# Mutating a minibinder against a CobH/CbiC protein

The target is cobalamin biosynthesis precorrin-8X methylmutase CobH/CbiC domain-containing protein.

Target sequence: MVIERVEETLGDGTIRTSRVLHPNEIETESFRIIDTLLDLTPFPESHRPVIKRVVHTTGDPDFAGTLVFHPEAVSSGLEAIRRGRNVFTDVNMVKTGVDRKRLASFGGEVICRVASPNIRKKAEEEGKTRASTAIRASAPALSGGIVAIGNAPTALRETIRLVEEGRTRPALIVGIPVGFVGAAESKSELEKQSIPYITNRGTKGGSAVAAAIVNALLRMA

Starting binder: DDLEELEEKLALLEEQMRMTKQQIKKFEKDGGNSKKAEKLQKYYELLQQKEKILKKEIKKAMQ

The structures and the effects of all mutations are computed predictions, not measurements.

## L46F

Does L46F loosen the binder's predicted hold on the target?

Prediction: Yes, the hold weakens.

On binder helix 2, L46 rests against target E29 and S30. Phenylalanine keeps target E29 and reaches L21 and I33, but leaves S30, suggesting that the ring fits less well. The starting design remains the reference, our best so far.

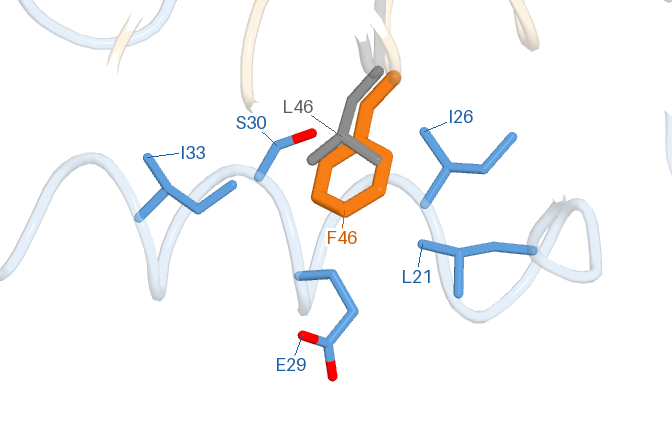
L46F beside target L21, E29, S30 and I33, with the old side chain gray, the new one orange and target residues blue. These views use one predicted model apiece and draw its polar contacts as dashes; the description keeps to bonds found in a majority of the models.

## E8D, Q16V, Q23M

What affinity change should we expect from E8D, Q16V and Q23M?

Prediction: A large decrease.

On helix 1, the shorter D8 loses the hydrogen bond to target T96, and nonpolar V16 loses the one to the target's H56 backbone. M23 stays against target G59 and D60, while binder I53 leaves target P23. The missing bonds plausibly matter, though no mutation is tested alone.

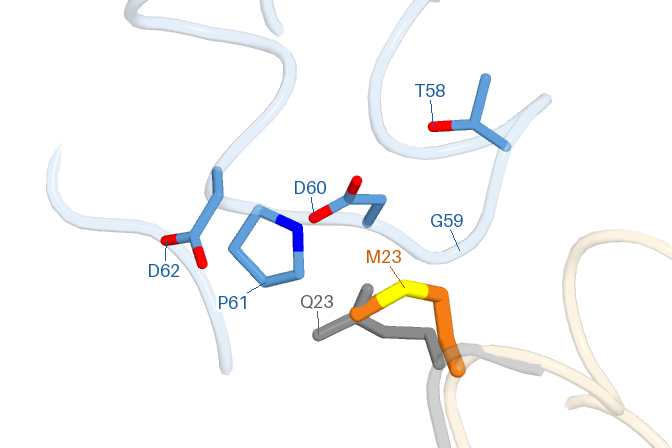
Q23M beside target G59, D60 and D62.

## K60R

Is modelled binding better after K60R, or not?

Prediction: No better; about the same.

Neither side chain makes lasting contact with the target. Binder K39 gains a hydrogen bond to the target's T36 backbone without evident benefit, and the reference stands.

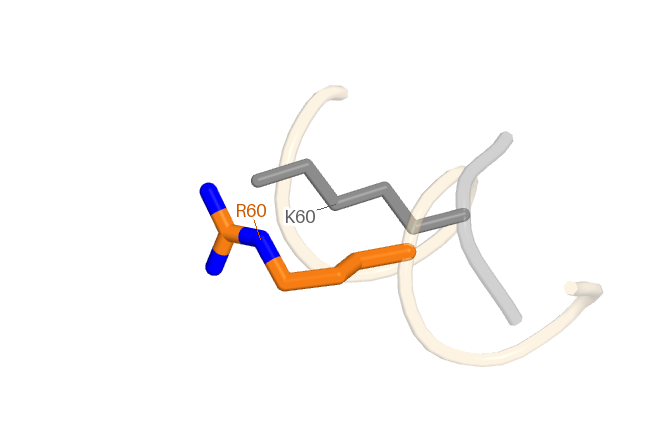
K60R, with no target residue close enough to draw.

## K39Y, K42N, K52H

Do K39Y, K42N and K52H reduce the predicted grip?

Prediction: Yes, they reduce it.

Binder position 39 still lies against target T36 and L37, position 42 grazes target I33, and position 52 remains free. Elsewhere, binder Y43 loses target I34, and binder K26 approaches the likewise positive target K204. These indirect changes may explain the cost.

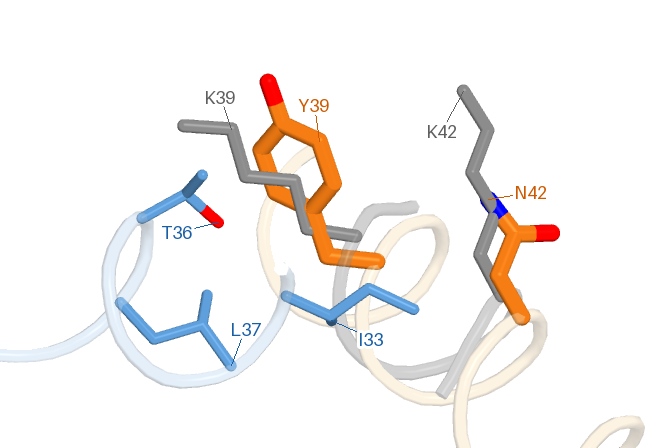
K39Y and K42N near target I33, T36 and L37.

## E5R, E8R, L12H

How does expected affinity change with E5R, E8R and L12H?

Prediction: Hardly at all.

R5 loses the salt bridge to target R100, and R8 trades target T96 for M93. H12 gives up leucine's contacts with target M93, T96, S207 and A208, but hydrogen-bonds to the target's T57 backbone, as does binder Q16. Binder Q23 also bonds to target D62. Gains may offset losses, and we keep the reference.

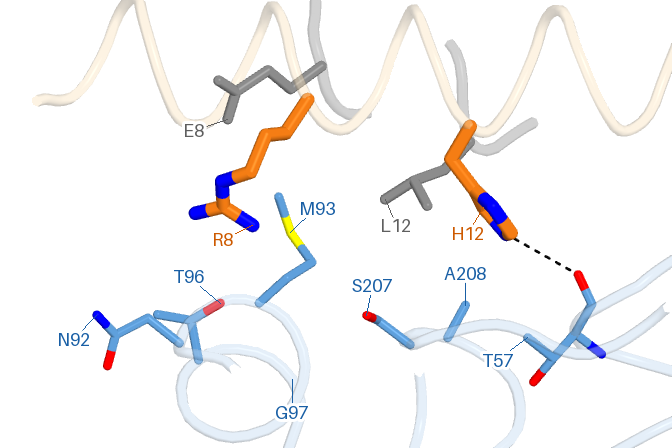
L12H and E8R near target T57, M93 and T96.

## F27D, Y43E, L46M

Does modelled binding improve with F27D, Y43E and L46M?

Prediction: No, it is far worse.

In the reference, F27 touches target P61, Y43 covers target S30, I33, I34 and H56, and L46 meets target E29 and S30. The mutant cannot be placed reliably, so its contacts are unknown. Exchanging two rings for acids may remove too much nonpolar surface at once.

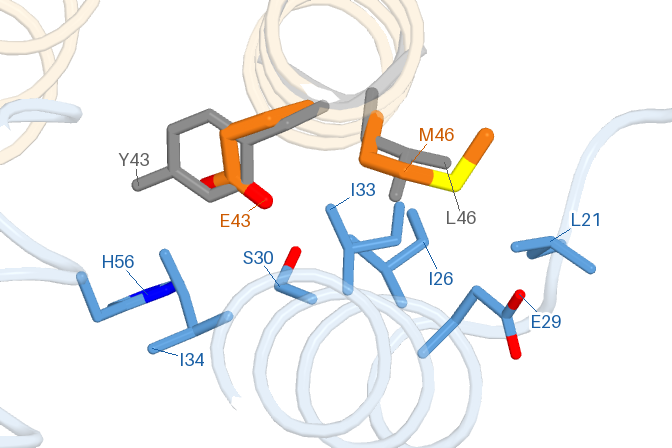
L46M and Y43E with target E29, S30, I33 and H56.

## Q23V, S34Q, K50Q

Do Q23V, S34Q and K50Q weaken the computed hold?

Prediction: No, it becomes firmer.

V23 preserves contact with target G59 and D60, and position 34 stays clear of the interface. Where K50 only brushes target I26 and E27, Q50 settles against I26. A neutral side chain may suit that nonpolar neighbor, but we cannot assign individual credit. All three mutations enter the reference.

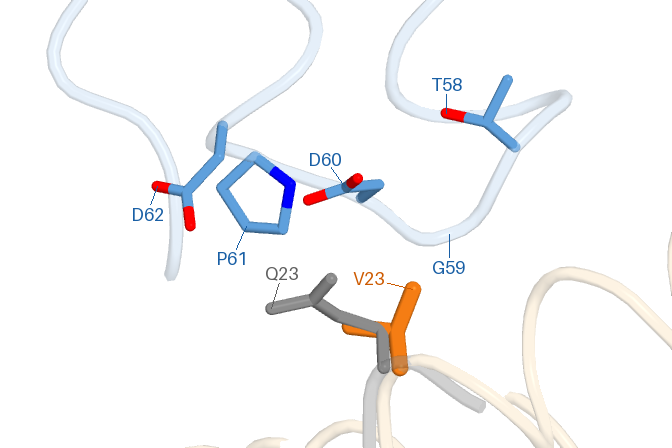
Q23V beside target G59, D60 and P61.

## M19H, K42M, Q49F

What should M19H, K42M and Q49F do to predicted affinity?

Prediction: Lower it sharply.

H19 retains target T58, and M42 only grazes target R5 and I33. Binder Q49 lightly touches target L21 and I26, whereas F49 reaches target V2 and I3. Binder T20 also loses target G59. The ring may disturb how the binder sits, though the contacts hardly explain so large a drop.

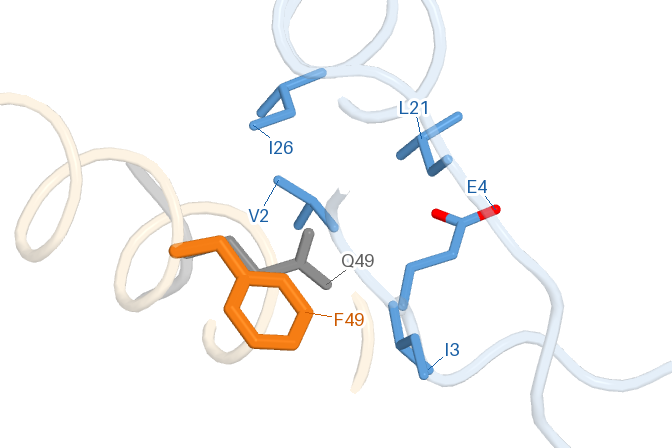
Q49F near target V2, I3, L21 and I26.

## T20N, K39G, L40M

Is computed binding better after T20N, K39G and L40M?

Prediction: No, it is much worse.

N20 only skims target G59, G39 gives up lysine's packing against target T36 and L37, and M40 keeps target G59 but loses L37. Binder K36 leaves target L37 too. Hydrogen bonds to target T96 and H56 disappear, although one forms to A208. Uncovering target L37 probably hurts, and glycine may also destabilize the helix.

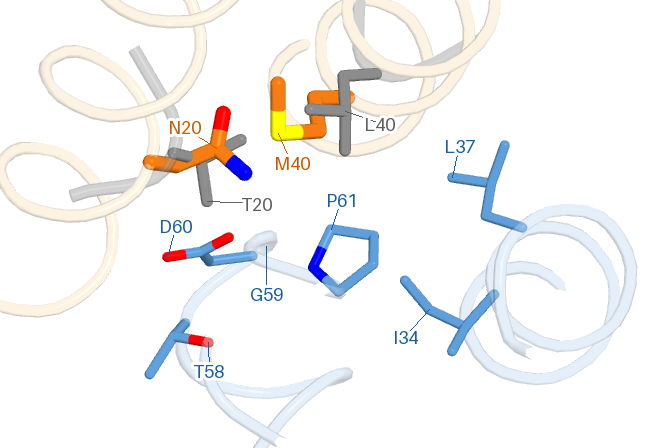
L40M and T20N near target L37, T58 and G59.

## A11I, E15N, L40Y

Do A11I, E15N and L40Y loosen the modelled grip?

Prediction: No, it is essentially unaffected.

The binder adopts a different pose. I11 loses alanine's faint contact with target M93, N15 hydrogen-bonds to the backbone of target T57 and T58, and Y40 exchanges target L37 and G59 for I33. This arrangement offers no apparent advantage, so the reference stays.

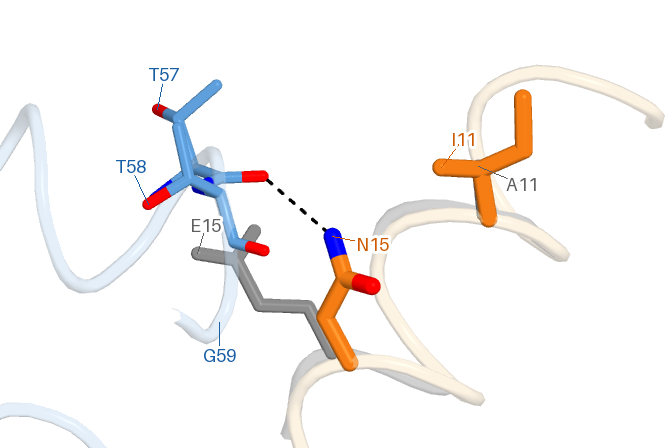
E15N and A11I near target T57, T58 and G59, with the old binder overlaid on the new pose.

## L12F, Y43Q, L46M

What is the expected affinity change for L12F, Y43Q and L46M?

Prediction: A steep decrease.

These mutations alter packing on both helices: L12 by target M93 and T96, Y43 by target I33 and I34, and L46 by target E29 and S30. No dependable pose emerges. Crowding at position 12 and losing the ring at 43 are possible causes, but we cannot separate them.

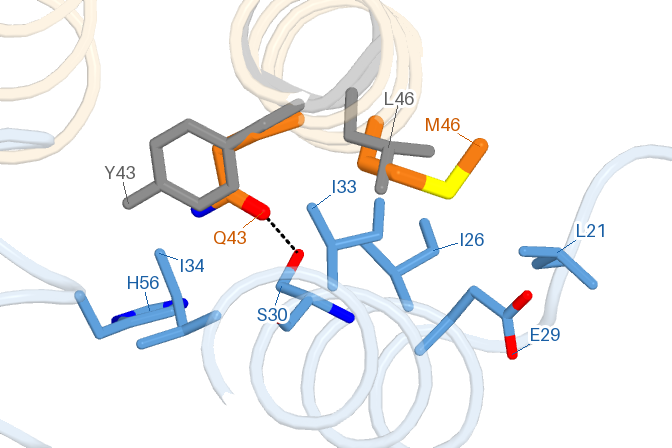
Y43Q and L46M with target E29, S30, I33 and I34.

## E8N, V23S, Y43E

Is predicted binding better after E8N, V23S and Y43E, or not?

Prediction: Better, yes.

N8 preserves the hydrogen bond to target T96, and the hydroxyl of S23 adds one to the target's G59 backbone. E43 surrenders tyrosine's contacts with target I33, I34 and H56 but hydrogen-bonds to S30. Binder M19 gains target T57. The new bonds may outweigh the lost packing, without each mutation necessarily helping. This mutant becomes the reference.

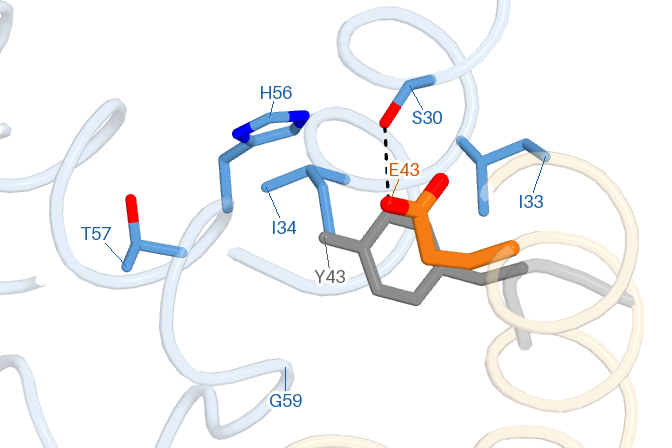
Y43E beside target S30, I33, I34 and H56.

## E5N, K26A, E43Y

Do E5N, K26A and E43Y reduce the expected hold?

Prediction: Yes, it is reduced.

Y43 recovers its earlier contacts, but N5 replaces the salt bridge to target R100 with a hydrogen bond, and A26 loses salt bridges to target D60 and D62. Binder M19 also leaves target T57. Losing the charge pairs may cost more than the ring returns, and the reference is unchanged.

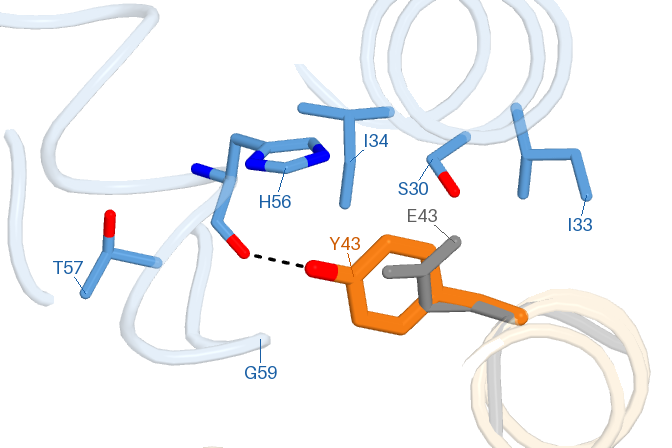
E43Y beside target S30, I33, I34 and H56.

## E45A

What change in computed affinity follows E45A?

Prediction: None to speak of.

Binder E45 forms a salt bridge with target R16, which alanine cannot replace. That pairing appears dispensable, perhaps because water competes for both charges. The reference keeps E45.

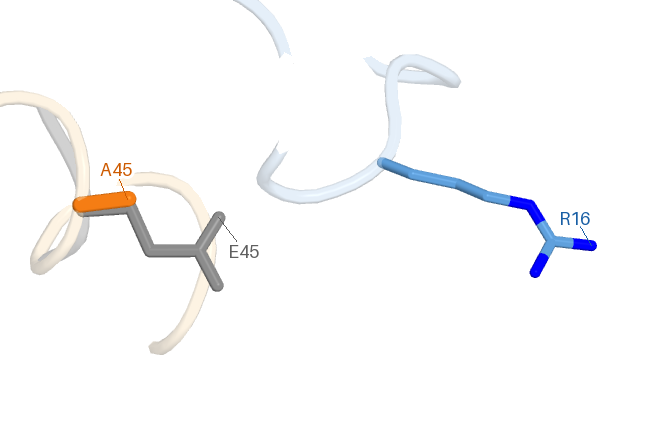
E45A beside target R16.

## E43F

Does E43F improve modelled binding, or not?

Prediction: Yes, it improves it.

F43 gives up the hydrogen bond to target S30 but covers S30, I33, I34 and H56, while binder F27 gains target D62. This single mutation suggests that a ring suits the two target isoleucines better than a charge does. It does not tell us whether phenylalanine beats tyrosine. We keep F43.

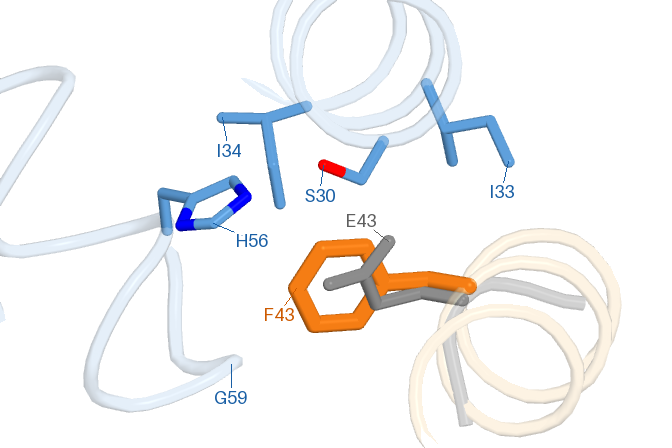
E43F beside target S30, I33, I34 and H56.

## What the target wants

The best design overall is: DDLEELENKLALLEEQMRMTKQSIKKFEKDGGNQKKAEKLQKFYELLQQQEKILKKEIKKAMQ

It carries E8N, Q23S, S34Q, Y43F and K50Q, and is predicted to bind far better than the start, with a confidently modelled interface.

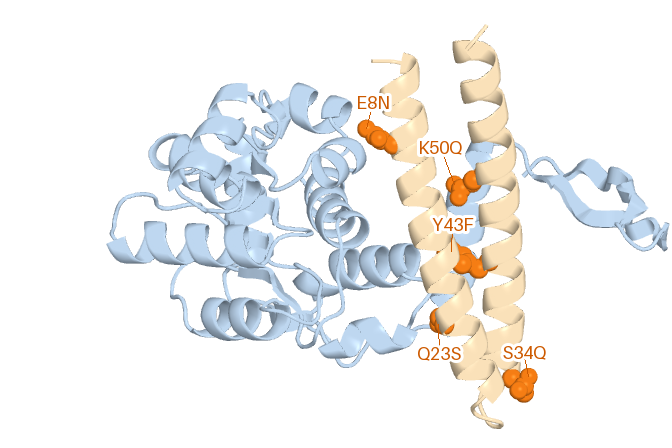
The final complex, with the target pale blue, the binder pale orange and side chains that differ from the start as orange spheres.

On binder helix 1, the predictions favor hydrogen bonding: N8 to target T96, Q16 to the target's H56 backbone, and a small polar S23 to the target's G59 backbone. Nonpolar L12 covers target M93, M19 meets target T57 and T58, and T20 fits against target G59. Positive K26 pairs with target D60 and D62, while aromatic F27 rests on target P61.

On helix 2, they favor phenylalanine over glutamate at 43, against target I33 and I34, and leucine over phenylalanine at 46. The carbon chains of K36, K39 and L40 cover target L37, and neutral Q50 meets target I26.

The predictions argue against uncovering target L37, removing the side-chain hydrogen bonds at binder positions 8 and 16, neutralizing positions 5 and 26 together, or placing a bulky ring at 49. Those warnings come from combined mutations, so they are less certain than the preferences at 43 and 46.